# A nanobody against the regulator LiaR

Target, the transcriptional regulatory protein LiaR from Actinomycetes (possibly a single domain): MDGEAAYRPQLGERELRVLRLVAEGYSNSEIAAELGWSEHTVKNALYDLMARLGVRNRAHAAAYAVRNGLI

Starting nanobody (VHH): QVQLQESGGGLVQAGGSLRLSCAASGYTIDDLTMGWYRQAPGKEREFVAAIDSDGTTYYADSVKGRFTISRDNAKNTVYLQMNSLKPEDTAVYYCAAHEDDDFDNVYWGQGTQVTVSS

The site on the target comprises helical residues N28, H40, K43, N44, L46, Y47, D48, M50, A51 and R58, with loop residues R56 and N57. The binder meets it with CDR2, CDR3 and framework residues Y37 and F47. Numbering is sequential along each chain and follows no antibody scheme.

All structures and binding outcomes here are computer predictions, not measurements. Each design is compared with its parent, the best design up to that point.

## Around target Y47

The first substitution is H98→W in CDR3, where the histidine rests against target Y47. With this change, the binder is predicted to bind about as well as before, and the parent stays. Tryptophan also lies against Y47, so a larger aromatic ring seems to do the same job without adding anything.

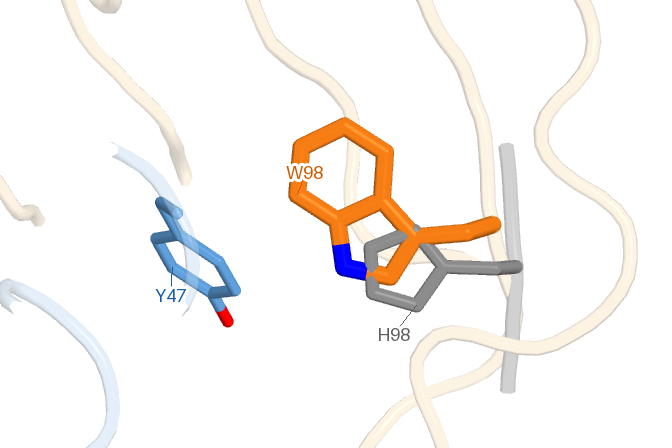
H98→W beside target Y47, with the old side chain in gray, the new one in orange and the target in blue. These views use one predicted model apiece and draw its polar contacts as dashes; a bond that most other predictions lack is treated as absent in the text.

T33→L alters a CDR1 threonine that only grazes target Y47. Its predicted effect on binding is strongly unfavorable, and it is dropped. The variant cannot be placed reliably on the target. Leucine may be too bulky for the space beside the tyrosine.

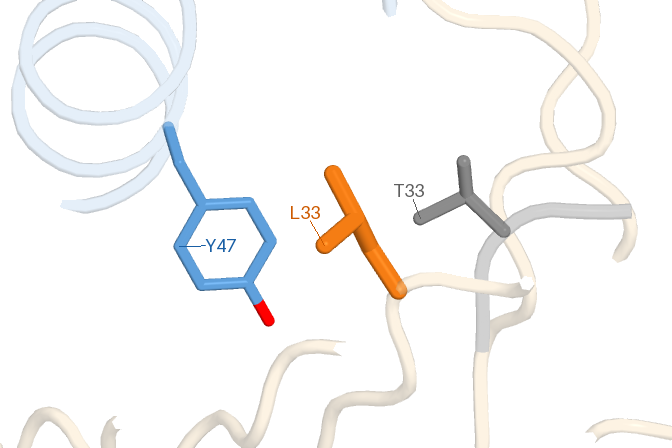
T33→L beside target Y47.

H98→Q replaces the histidine lying against target Y47 with an amide. In predicted binding, the parent has a large advantage. No dependable binding geometry emerges. Since histidine and tryptophan both serve here, the position probably needs an aromatic ring against the tyrosine.

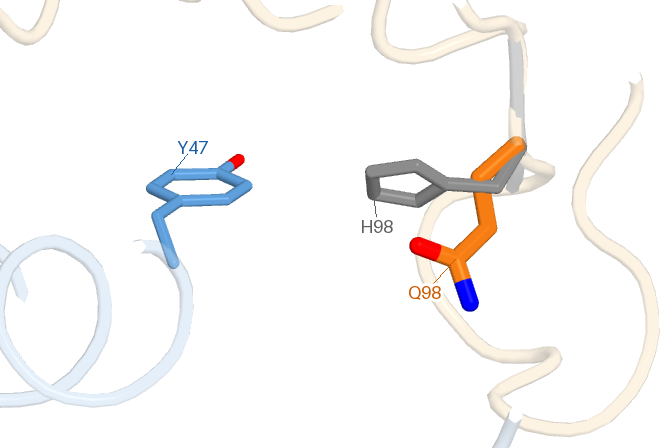
H98→Q overlaid on the parent's pose, with target Y47.

## The helical face from H40 to M50

Y58→E changes a CDR2 tyrosine that lies across target H40, K43 and Y47 and hydrogen-bonds to K43. It is a setback for predicted binding and is not kept. The variant's position on the target is uncertain. Glutamate could in principle pair with the lysine, but it probably cannot replace the ring's broad contact surface.

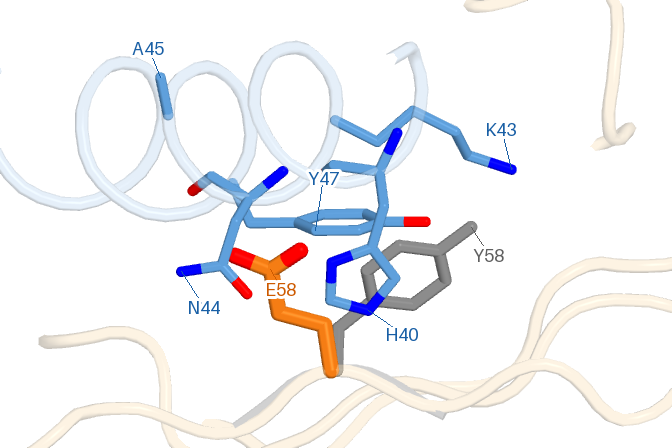
Y58→E overlaid on the parent's pose, with target H40, K43, N44, A45 and Y47.

D52→G removes a CDR2 side chain that makes only slight contact with target K43. Predicted affinity goes down, and the parent stays. With no trustworthy pose to inspect, the cause is a guess: losing a negative charge near the lysine may matter, and glycine may also loosen the loop.

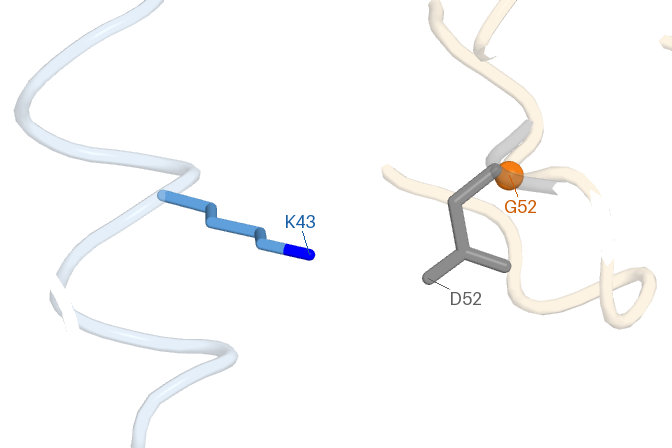
D52→G near target K43.

F103→K changes the CDR3 phenylalanine that nestles against target L46, Y47 and M50. With lysine in place, the binder is predicted to underperform the parent, which is retained. The complex has no well-defined arrangement. A charged amine is probably a poor partner for this hydrophobic patch.

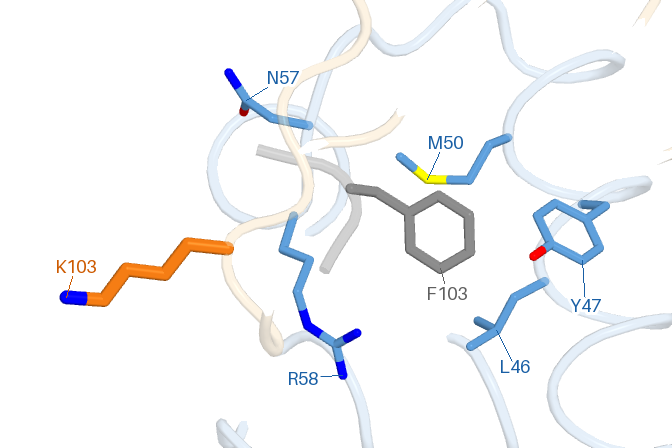
F103→K overlaid on the parent's pose, with target L46, Y47, M50, N57 and R58.

## The loops facing N28, K43 and Y47

The next design combines T56→N, D101→W and D102→E. Binder T56 brushes target H40, and D102 has no steady contact. D101 sits against target N28, hydrogen-bonds to it and forms a salt bridge with K43. If all three substitutions are made, the binder is expected to bind much worse, so none is kept. No reliable pose is found. Tryptophan in the polar environment of position 101 is a plausible cause, but the effects cannot be separated.

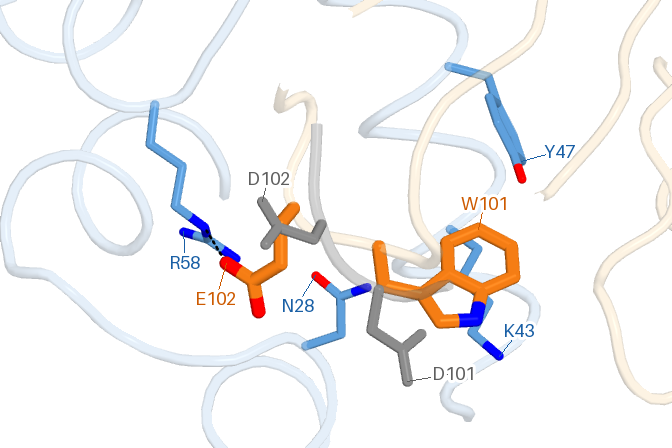
D101→W and D102→E, with target N28, K43, Y47 and R58.

T33→M, D101→W and F103→T together alter the binder's light contact with target Y47, its polar links to N28 and K43, and its ring against L46, Y47 and M50. The computed effect on binding is strongly unfavorable, and the parent stays. Again the binder cannot be placed with confidence. Crowding at 33, lost polar bonds at 101 and lost hydrophobic surface at 103 could each contribute.

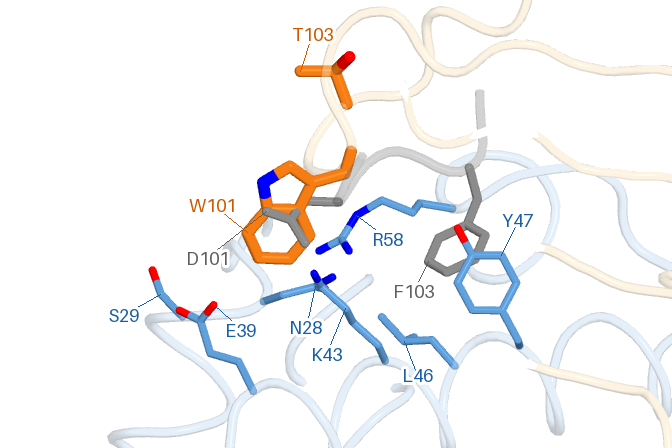
D101→W and F103→T, with target N28, S29, E39, K43, L46, Y47 and R58.

T33→A shortens the threonine that grazes target Y47. In predicted binding the advantage goes to the variant, which becomes the parent. Alanine itself still only skims Y47, and the gains appear in CDR3. Binder D101 makes a backbone hydrogen bond to target R58, while D102 settles against R58 and bonds to it main chain to main chain. Given the leucine result, a small residue at 33 may leave room for CDR3 to seat more closely.

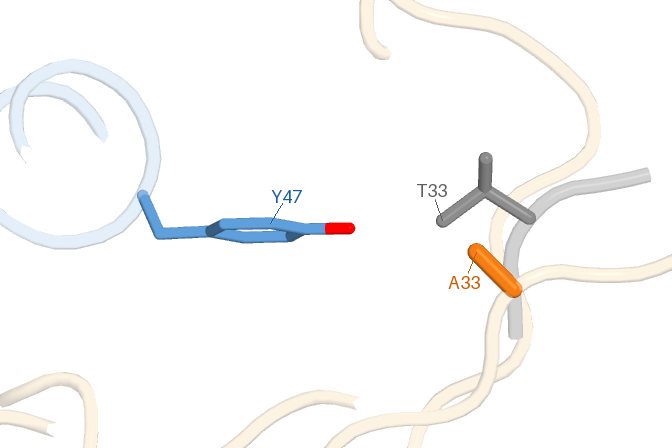
T33→A beside target Y47.

D52→Q replaces an aspartate that, in the new parent, forms a salt bridge with target K43. It is a large setback for predicted binding and is discarded. Glutamine hydrogen-bonds to target Y47 instead. Binder D101 loses its hydrogen bond to N28, and both D101 and D102 lose their backbone bonds with R58. Glycine and glutamine each remove the charge, which suggests that an acid here helps hold the binder in register.

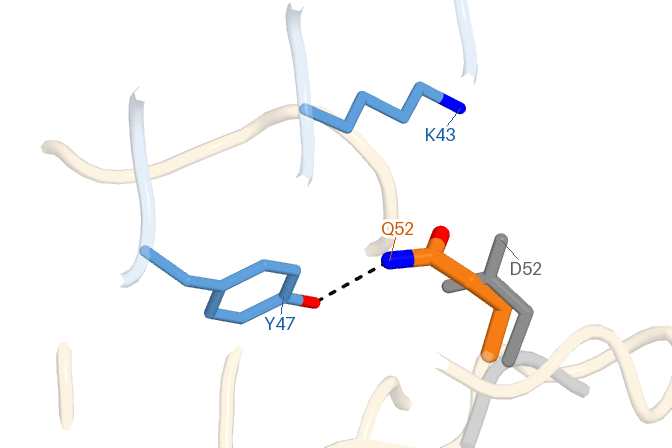
D52→Q, with target K43 and Y47.

## The edge at N57 and R58

D104→R changes a CDR3 aspartate that hydrogen-bonds to target N57. Predicted affinity falls, and the parent stays. Arginine makes only glancing contact with N57, and binder D101 loses its hydrogen bond to N28. Besides giving up the aspartate's bond, the substitution puts a positive charge near target R56 and R58, which may be unwelcome.

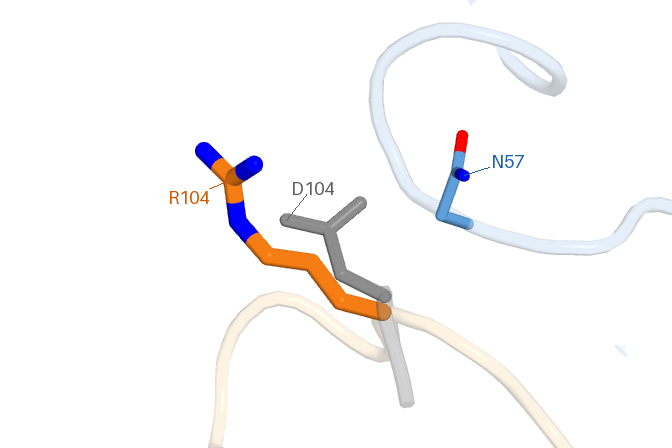
D104→R beside target N57.

T57→S, D102→S and V106→M come together. Binder T57 makes a backbone hydrogen bond to target H40, and V106 has no steady contact. D102 lies against target R58, with both a salt bridge and a main-chain hydrogen bond. With these substitutions, the binder is predicted to outbind the parent, and all three are carried forward.

Both serines keep the backbone bonds, and M106 lightly touches target R56. The salt bridge from position 102 is gone, so it appears dispensable in this combination. The contacts do not explain the gain, and no single substitution can take the credit.

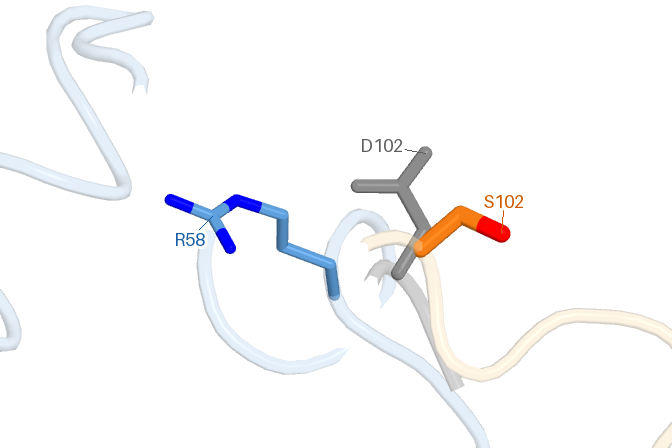
D102→S beside target R58.

## CDR2 and CDR3 across the site

A50→F, Y58→N and D101→Y are tried together. Binder A50 touches target Y47, and Y58 covers H40, K43, N44 and Y47. D101 has polar links to N28, K43 and R58. The combination is expected to bind far more weakly and is dropped. It yields no convincing pose. Phenylalanine may crowd Y47, asparagine gives up a broad ring, and tyrosine may be too large at 101, but their separate costs are unknown.

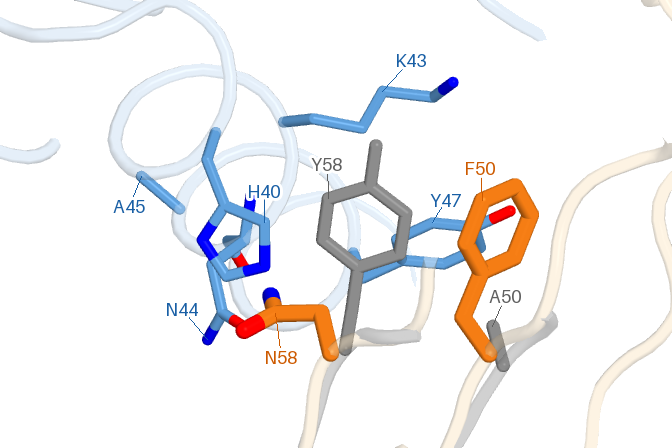
Y58→N and A50→F overlaid on the parent's pose, with target H40, K43, N44, A45 and Y47.

D101→N neutralizes the aspartate that bonds to target N28, K43 and R58 while keeping its shape. The predicted effect on binding is essentially null, and the parent keeps D101. Asparagine retains the hydrogen bond to N28 and the backbone bond to R58, but loses the salt bridge with K43. Size and hydrogen bonding therefore seem to matter more than charge here, perhaps because binder D52 can also pair with the lysine.

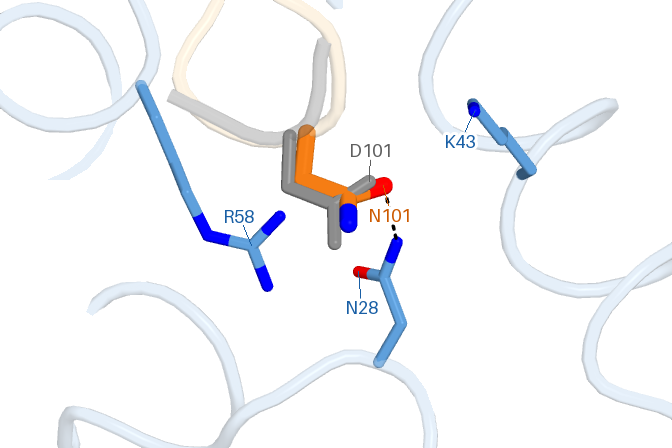
D101→N, with target N28, K43 and R58.

D104→T puts a short, neutral side chain in place of the aspartate bonded to target N57. The predicted binding comparison favors the parent, which stays. Threonine hardly reaches N57. Both arginine and threonine lose this hydrogen bond, so the aspartate's reach and its ability to accept the bond probably matter, beyond simply avoiding a positive charge.

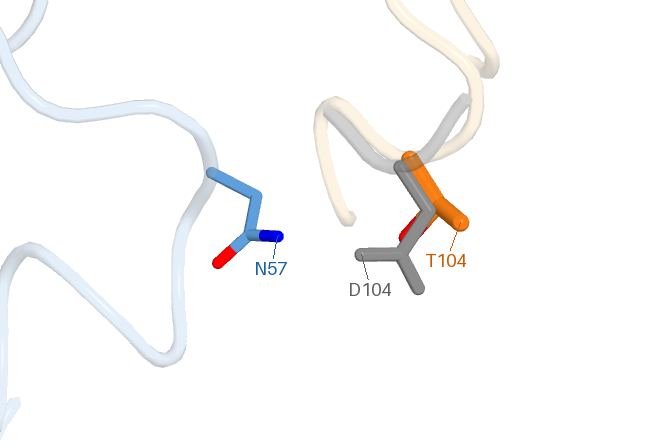
D104→T beside target N57.

T56→M lengthens a CDR2 residue that only brushes target H40. It is an improvement for predicted binding, and the variant becomes the parent. Methionine rests against H40. Its long, flexible side chain probably covers a part of the histidine ring that threonine cannot reach.

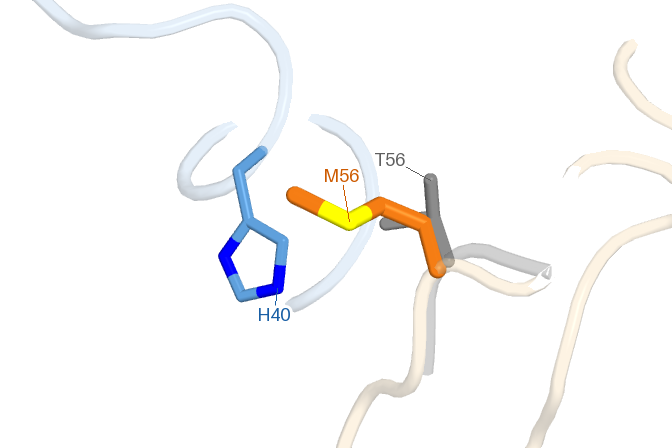
T56→M beside target H40.

A50→R, S57→R and F103→L are introduced together. Binder A50 contacts target Y47, S57 makes a backbone hydrogen bond to H40, and F103 lies against L46, Y47, M50 and N57. Predicted affinity drops sharply, and the parent is retained. The variant finds no reliable placement. The arginines add bulk and positive charge near target K43, and leucine may fill the hydrophobic patch less well than phenylalanine. Any of these could be responsible.

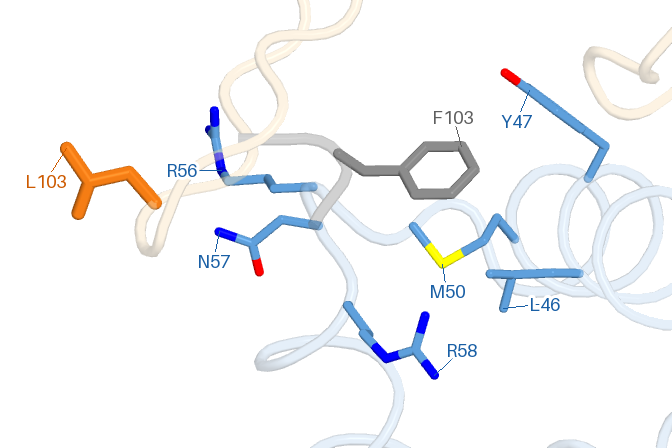
F103→L overlaid on the parent's pose, with target L46, Y47, M50, R56, N57 and R58.

## The resulting binder

The best design carries T33→A, T56→M, T57→S, D102→S and V106→M. It is predicted to bind far better than the starting nanobody, although confidence in its modelled interface is only moderate.

Its sequence: QVQLQESGGGLVQAGGSLRLSCAASGYTIDDLAMGWYRQAPGKEREFVAAIDSDGMSYYADSVKGRFTISRDNAKNTVYLQMNSLKPEDTAVYYCAAHEDDSFDNMYWGQGTQVTVSS

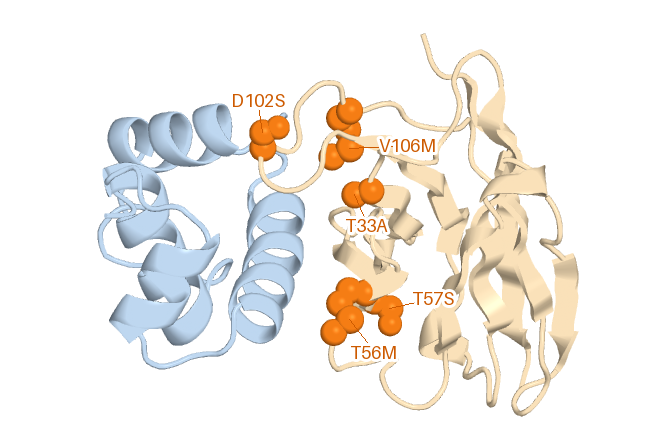
The final complex, with the target in pale blue, the binder in pale orange and the side chains that differ from the start as orange spheres.

## What LiaR wants from a binder

The predictions favor an aromatic core around target Y47. Binder Y58 spans the helix from H40 to Y47, F103 covers the patch at L46, Y47 and M50, and position 98 accepts histidine or tryptophan. Framework F47 and Y37 extend this surface to target D48 and A51, though neither is varied here.

Close to that core, small residues are favored. Alanine is preferred at binder position 33, and A50 is sensibly left small, although larger residues there appear only in combinations. At the rim, methionine at 56 adds useful contact with target H40.

Among the polar contacts, the predictions favor aspartate at 52 for target K43, aspartate at 104 for N57, and aspartate or asparagine at 101 for N28. Binder positions 57 and 102 hold target H40 and R58 through backbone hydrogen bonds, and both accommodate serine.

The predictions argue against bulk at 33, glutamine at 98, charged replacements for the rings at 58 and 103, and loss of the aspartates at 52 and 104. Large aromatics at 101 and added arginines in CDR2 are also suspect, but that evidence comes only from designs with several substitutions.